Client: The target is a quercetin dioxygenase-like cupin family protein from Actinomycetes, and the sequence I have may be one domain of it. What kind of surface does my 64-residue minibinder cover? The two sequences are these.
Target: MDTTVITNATADAFAMPNTRAVPVATGADTGDGWEALELTLQPGAASPPHTLSADKVFYLADGVLEVEVDGATHTLGAGDVARIPAGIVHRYRNASDASARLLVLVTGATQVSFLRGMGRLGQAGQPEPGAVAEHAAAHGVRIMTPAG
Starting binder: KKFRKFTPEELKEIREKAREIALEAYREQLPDRSPDLSDEEIKKDPQYKFWYYNFFAAAYYENQ

Predicted complex (target, then binder):
């Protein structure tokens, strides 16, 4: 892994609606061992319920974030951590009136490329049927509908 | 994992389900705007389209 410094001026950021993502470490940087991203979530930004085949850690650097894990909702403040093992259904939401900033760490090398692909699919025209499901499955992600 | 192709009728049903869920998700997750917006106004928002594609993918997977 090469030594580097990432600043706001040099960040290789990409976007999803109401979300700015900055890769901090990719699989290429870590020998496919782990990845890290900083997410900046505007008010209302949220994920669907989903699982990963990888382990995930959220560290909330700033703001407030609701995290639902195994059907229980937790409110995180700055400095709080959620650890989410592979296969566990979770979702997150910024229900506040201010932005939230979190660091996401994951095992493996699939999640930076997964999120970039999700960002591109949101900018492109209408994707082919099944393209998003296939993209998610190829990256060890299962996207789910909300329960009830 | 191998994904089968759906018939046009099956795809229509998946699209209808995904649209319903995406509208609900939009109204529940974006509280600043949803009571005053029509469904057609919501469908122009990139946030709605992102929900739609996510929930289409979920339903597509579930029906394999």
């Amino acid at each position: 892994m090469d030594t580097t410094v990432i600043t706001n001026a040099t960040a290789d950021a990409f976007a999803m609606p109401n979300t700015r993502a900055v890769p901090v470490a990719t699989g290429a940087d870590t020998g496919d061992g782990w990845e890290a991203l900083e997410l900046t979530l505007q008010p209302g930004a949220a994920s669907p319920p989903h699982t990963l085949s990888a382990d995930k850690v959220f560290y909330l650097a700033d703001g407030v974030l609701e995290v639902e894990v195994d059907g229980a909702t937790h409110t995180l403040g700055a400095g709080d951590v959620a650890r989410i093992p592979a296969g566990i259904v979770h979702r997150y939401r910024n229900a506040s009136d201010a932005s939230a900033r979190l660091l996401v760490l994951v095992t493996g090398a699939t999640q930076v490329s997964f999120l970039r692909g999700m960002g591109r699919l949101g900018q492109a025209g209408q994707p082919e049927p099944g393209a998003v499901a296939e993209h998610a499955a190829a990256h060890g992600v299962r996207i789910m509908t909300p329960a009830g | 994992k191998k994904f089968r192709k759906f018939t046009p009728e099956e795809l229509k049903e998946i699209r209808e389900k995904a649209r319903e869920i995406a509208l609900e998700a939009y109204r529940e997750q974006l509280p600043d705007r949803s009571p005053d917006l029509s469904d057609e106004e919501i469908k122009k928002d990139p946030q709605y389209k992102f929900w739609y594609y996510n929930f289409f993918a979920a339903a597509y997977y579930e029906n394999q």

Consultant: A largely nonpolar one, edged with arginines. On the target, Met16, Pro17, Pro48, Met118, Val132, Ile143 and Pro146 supply greasy contact area, small residues such as Gly44, Ala46 and Ala133 leave shallow spots, and Arg91, Arg93 and Arg142 bring positive charge. The binder's helix 3 supplies most of the contacts, with helix 1 and two loops helping. Keep in mind that every structure and every binding call here is computed; nothing was measured.

Client: Quick sanity check on Q29N plus N54L, in helix 1 and helix 3: gain, loss, or wash?

Consultant: A predicted wash, so the parent stays as it is. Gln29 only grazes the target's Gly44, Ala46, Arg91 and Arg93, while Asn29 settles on Gly44 and hydrogen-bonds to Arg93. Leu54 keeps Asn54's contacts with the target's Pro48 and Ile143 and adds Met118. Nearby, though, binder Trp51 lets go of Ser47 and Pro48, and Phe55 loses Thr145. Those losses may offset the gains.

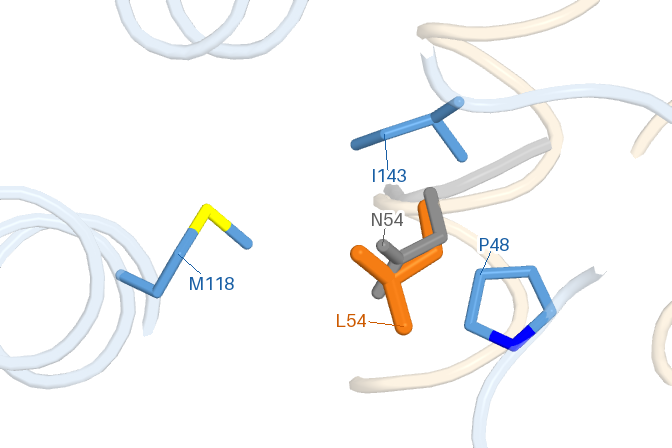
N54L, with the old side chain in gray and the new one in orange, beside the target's Pro48, Met118 and Ile143 in blue. The close-ups each come from a single predicted structure, whose polar contacts are dashed; a bond that most other predictions lack is treated as absent in the text.

Client: Rank F50N with Y53V, both in helix 3, against the parent: which is predicted to bind the target more strongly?

Consultant: Neither; the predictions treat them as equivalent, and the parent is kept. Phe50 covers the target's Met16, Pro17 and Met118, whereas Asn50 holds only Pro17. Tyr53 rests on Pro127, and Val53 moves to Val132. The contacts don't explain why giving up so much of Phe50's coverage costs nothing here.

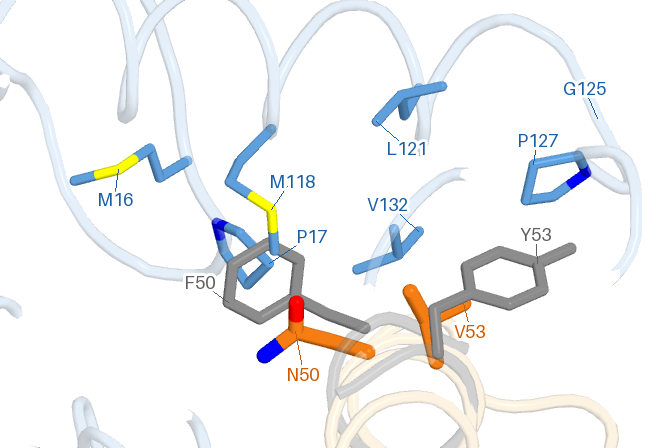
F50N and Y53V near the target's Met16, Pro17, Met118, Pro127 and Val132.

Client: Next, a set of four: L30M and D32F in the loop after helix 1, Q47R and W51I in helix 3. Does it reduce predicted binding?

Consultant: No, binding is expected to hold, without improving, so none of the four is carried forward. Arg47 still sits on the target's Pro17 but loses Gln47's hydrogen bond to Asn18. Trp51 lies over Ala46, Ser47 and Pro48, while Ile51 has no lasting contact. Positions 30 and 32 contribute little before or after. Meanwhile the binder's Glu28 forms a salt bridge with the target's Arg93, and that pairing of opposite charges may help make up for the losses.

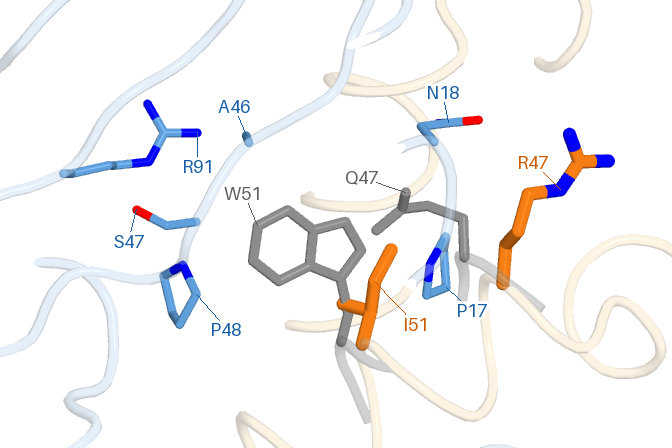
Q47R and W51I near the target's Pro17, Asn18, Ala46, Ser47 and Pro48.

Client: Quick sanity check on I21F in helix 1 with F55Y in helix 3: gain, loss, or wash?

Consultant: Wash, as modelled, and the parent is unchanged. Phe21 covers the same target residues as Ile21, Thr145 and Pro146. Tyr55 keeps Phe55's contacts with Pro48, Thr145 and Pro146 and adds Pro49 and Met144. Both swaps preserve a sizeable, mostly nonpolar side chain, which probably explains the tolerance.

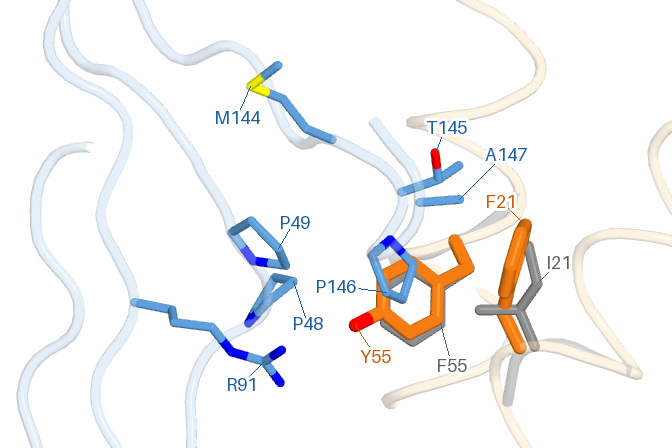
I21F and F55Y near the target's Pro48, Pro49, Met144, Thr145 and Pro146.

Client: Rank Q47Y with A58S, both in helix 3, against the parent: which is the stronger predicted binder?

Consultant: The parent, by a large predicted margin, so both substitutions are dropped. Tyr47 leaves the target's Pro17 for Asn18 and hydrogen-bonds to the backbone of Gly44. Ala58 sits against Ile143 and Met144; Ser58 stays on Met144 and hydrogen-bonds to the backbone of Ile143 and Thr145. Elsewhere, the binder's Phe50 loses Met16 and Met118, and Phe55 loses Pro48. New polar contacts may not repay that lost nonpolar packing, but the pair can't be separated.

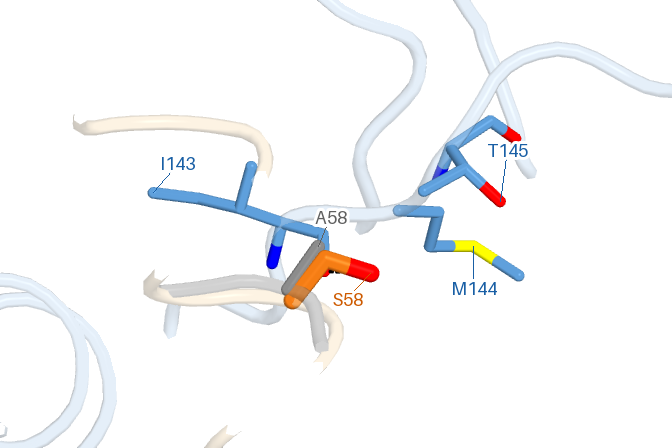
A58S beside the target's Ile143, Met144 and Thr145.

Client: Does Q29I in helix 1, made together with Y61W near the end of helix 3, reduce predicted binding?

Consultant: No, binding is predicted to hold, at the same level as the parent, which remains. Ile29 packs against the target's Gly44 and Ala46, where Gln29 made only loose contact. Trp61 keeps Tyr61's place on Arg142 and also reaches Ala137. The extra contacts look real in the model, yet they bring no predicted advantage, and the contacts don't say why.

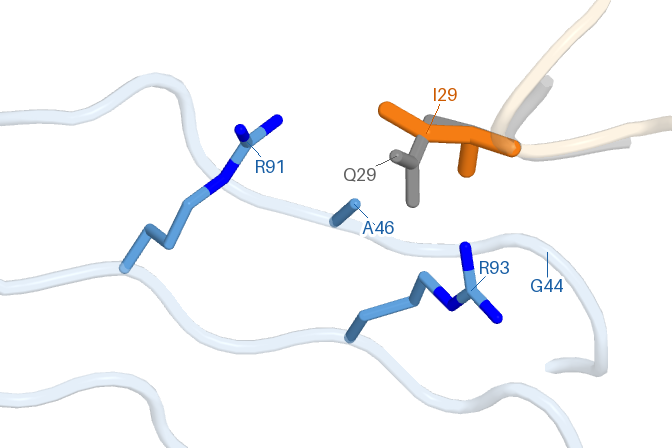
Q29I near the target's Gly44, Ala46, Arg91 and Arg93.

Client: Quick sanity check on L30V in the loop and A57Q in helix 3: gain, loss, or wash?

Consultant: Loss, and a large one by prediction; the parent stands. Gln57 keeps Ala57's contacts with the target's Val132 and Ala133 and even adds Ile143. But the binder's Phe50 loses Met16 and Met118, and Gln47 loses Pro17. A likely reading is that the bulkier residue at 57 disturbs the packing around it. Val30 gives up only Leu30's light touch on Pro43 and Gly44, though the pair was tested together.

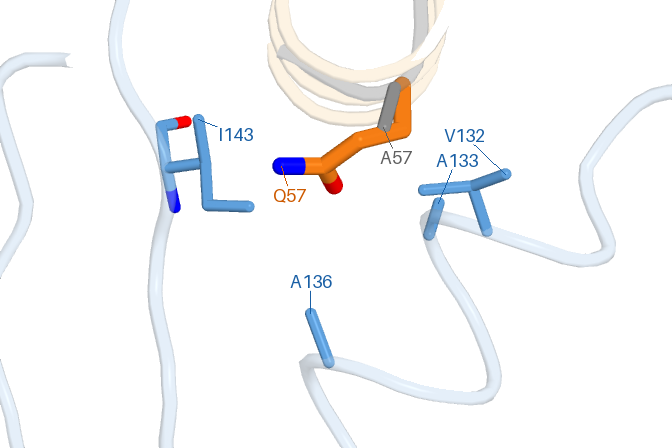
A57Q near the target's Val132, Ala133, Ala136 and Ile143.

Client: Rank F50W with Y53M, both in helix 3, against the parent: which is predicted to bind more strongly?

Consultant: The variant, so both substitutions carry forward and it becomes the parent. Trp50 keeps Phe50's contacts with the target's Met16, Pro17 and Met118 and adds Gly122. Tyr53 touched only Pro127; Met53 instead packs against Met118, Leu121, Gly122 and Val132. The gain probably comes from broader nonpolar coverage, and it outweighs Gln47's lost contact with Pro17. How much each substitution contributes is unknown.

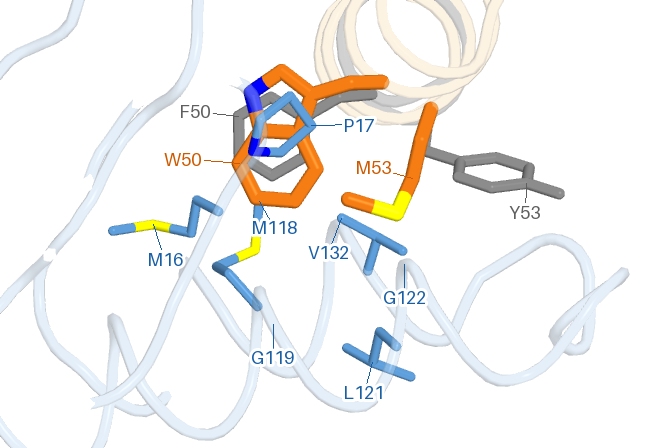
F50W and Y53M among the target's Met16, Pro17, Met118, Leu121, Gly122 and Val132.

Client: Against that new parent, does W51Q with M53F, again in helix 3, reduce predicted binding?

Consultant: Yes, it is predicted to reduce it, and the parent is kept. Gln51 finds no stable partner where Trp51 covered the target's Ala46, Ser47 and Pro48. Phe53 holds Gly122 and returns to Pro127, but loses Met118, Leu121 and Val132. The binder's Gln29 also gives up its contact and hydrogen bond at Gly44. Reduced nonpolar contact is the likely cause, though the two substitutions can't be told apart.

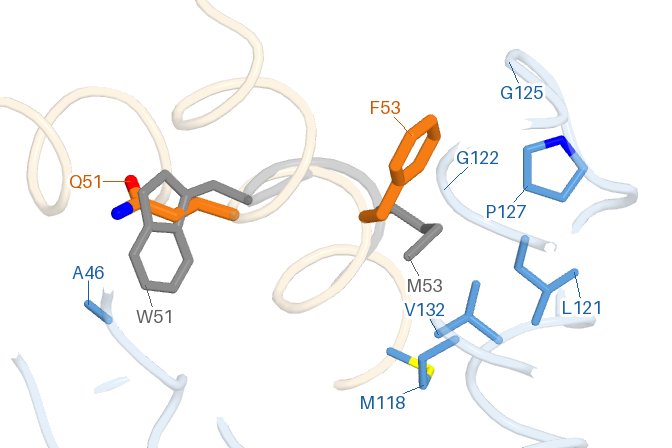
W51Q and M53F near the target's Ala46, Met118, Leu121, Gly122, Pro127 and Val132.

Client: Quick sanity check on W50L and E62T, in the middle and at the end of helix 3: gain, loss, or wash?

Consultant: Loss, according to the predictions, so Trp50 and Glu62 stay. Leu50 retains only the target's Pro17, whereas Trp50 also covers Met16, Met118 and Gly122. Thr62 loses Glu62's hydrogen bond to Thr145 and just skims Arg142. The smaller side chain at 50 plausibly leaves nonpolar surface uncovered, but the lost hydrogen bond could matter too.

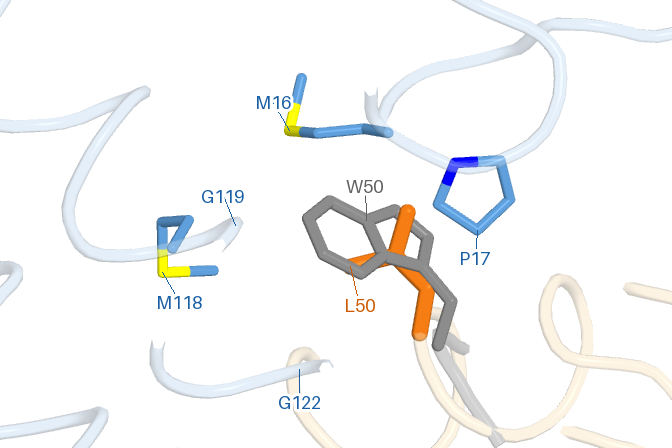
W50L near the target's Met16, Pro17, Met118, Gly119 and Gly122.

Client: Another set of four: Q29N at the end of helix 1, L30F in the loop, W51D and Y61R in helix 3. Which is the stronger predicted binder, this or the parent?

Consultant: The variant appears stronger in the predictions, and all four substitutions carry forward into a new parent. Leu30 had no lasting contact, but Phe30 packs against the target's Gly44, Ala46 and Ala95. Asn29 trades Gly44 for Arg93, which it contacts and hydrogen-bonds through its own backbone. Asp51 gives up most of Trp51's contact. Arg61 remains on Arg142 despite the like charges. Gln47 adds contacts with Gly44 and Ala45 and a hydrogen bond to the backbone of Ala46. Phe30's new nonpolar contact may be a main contributor, but nothing isolates it.

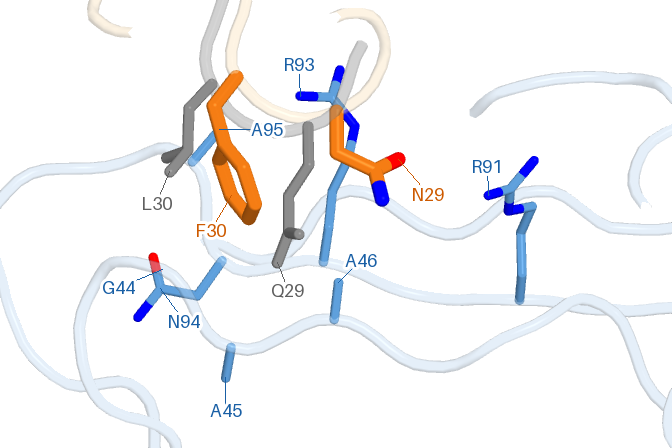
Q29N and L30F near the target's Gly44, Ala45, Ala46, Arg91, Arg93, Asn94 and Ala95, with the old binder laid onto the new pose.

Client: Does E20Q in helix 1 with Y60F in helix 3 reduce predicted binding?

Consultant: No, binding is modelled as unchanged, and the parent stays. Position 20 has no lasting target contact either way. Phe60 keeps Tyr60's hold on the target's Pro129 and Gly130 but loses Ala133. The ring seems to matter more here than the hydroxyl, which looks dispensable.

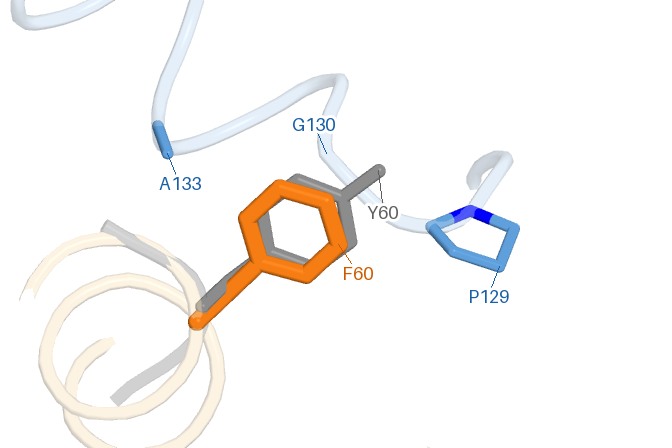
Y60F beside the target's Pro129, Gly130 and Ala133.

Client: Quick sanity check on I21S and E28D, both in helix 1: gain, loss, or wash?

Consultant: Wash, on the predictions, and neither is adopted. Ser21 keeps the target's Pro146 but loses Ile21's contact with Thr145. Position 28 makes no lasting contact in either version. Asn29 gains a hydrogen bond to Arg93, while Gln47 loses Gly44 and Glu62 loses its hydrogen bond to Thr145. Position 21 probably sits where little depends on it.

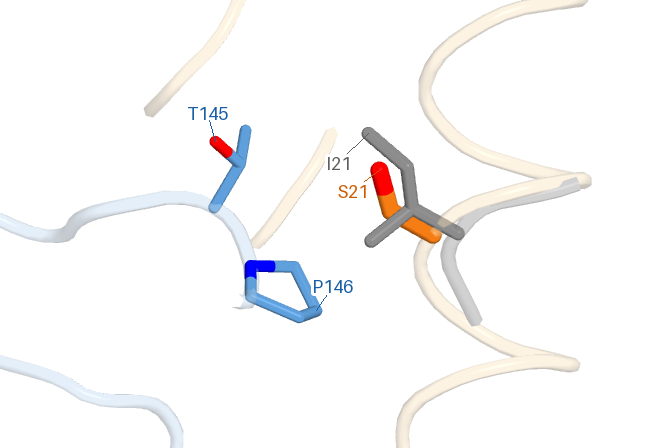
I21S beside the target's Thr145 and Pro146.

Client: Rank this four-part variant against the parent: N29F in helix 1, P31T in the loop, P46K and A57P in helix 3. Which is predicted to bind more strongly?

Consultant: The parent, by a wide predicted margin, so all four are discarded. Phe29 packs on the target's Arg91 and Arg93, Lys46 on Pro17, and Pro57 on Val132, Ala133, Ala136 and Ile143. Those contacts look ample, yet Phe30 loses Ala46, Asn54 loses Ile143 and Phe55 loses Met144. Proline is a poor fit inside a helix, so A57P is a reasonable suspect, though not an isolated one.

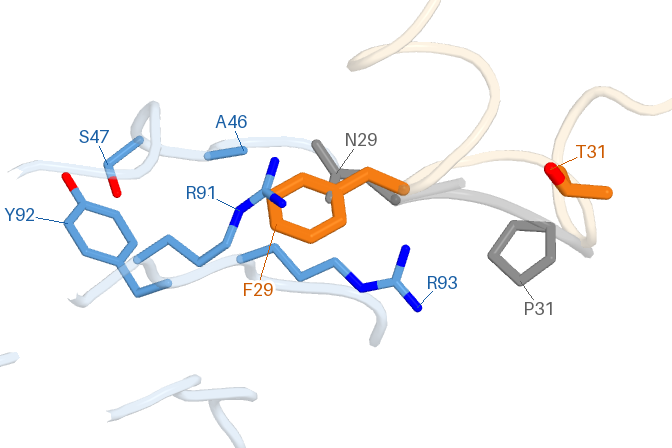
N29F and P31T near the target's Ala46, Ser47, Arg91, Tyr92 and Arg93.

Client: Does W50L with N54W, which moves the tryptophan one turn along helix 3, reduce predicted binding?

Consultant: Yes, it is predicted to reduce it, and the parent is retained. Trp54 reaches much further than Asn54, adding the target's Met16, Phe114, Met118 and Val132 to Pro48 and Ile143. Leu50 again keeps only Pro17, and Met53 loses Leu121 and Gly122 while gaining Met118. Tryptophan at 54 apparently doesn't replace the coverage lost around 50.

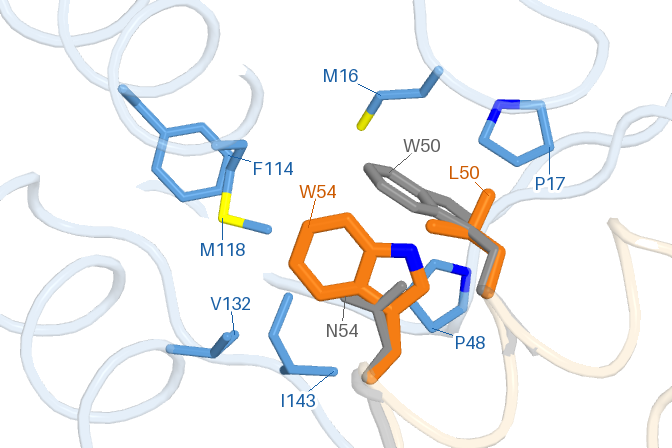
W50L and N54W near the target's Met16, Pro17, Pro48, Phe114, Met118, Val132 and Ile143.

Client: Quick sanity check on I21Y in helix 1 with N54M, A57I and R61Y in helix 3: gain, loss, or wash?

Consultant: Loss, a large one in the predictions, and the parent stands. Tyr21 and Tyr61 keep the contacts of the residues they replace. Met54 adds the target's Met118, and Ile57 adds Met118, Ala136 and Ile143 to Val132 and Ala133. Gln47 loses Gly44, and Glu62 loses its hydrogen bond to Thr145. Extra bulk at 57 may again be the problem, but four changes arrived together.

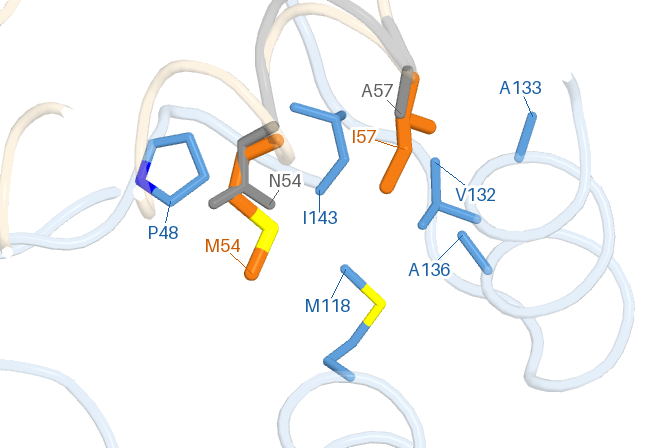
N54M and A57I near the target's Pro48, Met118, Val132, Ala133, Ala136 and Ile143.

Client: Which design is the overall best, then?

Consultant: The current parent, predicted to bind more strongly than the starting design. It carries Q29N, L30F, F50W, W51D, Y53M and Y61R.
Final binder: KKFRKFTPEELKEIREKAREIALEAYRENFPDRSPDLSDEEIKKDPQYKWDYMNFFAAAYRENQ

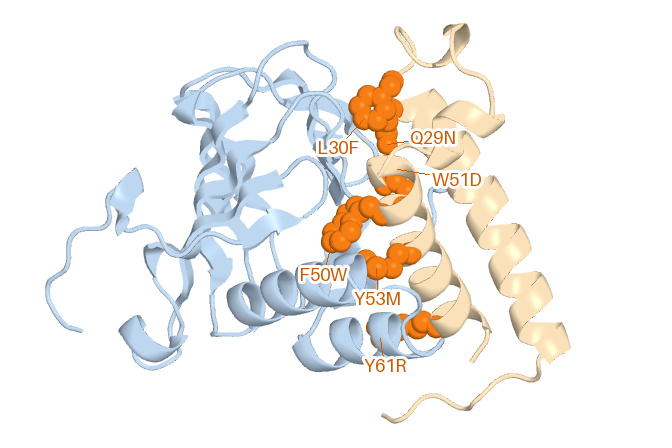
The whole final complex, with the target in pale blue, the binder in pale orange, and the side chains that differ from the start as orange spheres.

Client: What does this target want from a binder?

Consultant: Above all, the predictions favor broad nonpolar cover from helix 3. Position 50 favors tryptophan over the target's Met16, Pro17, Met118 and Gly122. Both variants with leucine there fared worse, although asparagine had matched phenylalanine in the original parent. Position 53 favors methionine, flexible and nonpolar, against Leu121, Gly122 and Val132; phenylalanine came out worse, alongside W51Q.

Keep position 57 small. Alanine fits beside Val132 and Ala133, and glutamine, proline and isoleucine all appeared in variants predicted far worse, each time with other changes. Alanine at 58 is also the safer choice, since serine appeared in a large predicted loss, though alongside Q47Y.

At the Gly44 to Ala46 edge, an aromatic at 30 and glutamine at 47 look favorable, with Asn29 reaching Arg93; the evidence for 29 and 30 comes from a combined change. Positions 21, 55 and 60 accept some variation, provided 55 and 60 stay aromatic, the only type tried there. Tryptophan at 51 seems dispensable. Finally, don't judge a substitution by its added contacts alone: several variants gained them at 54 or 57 and were still predicted to bind less well.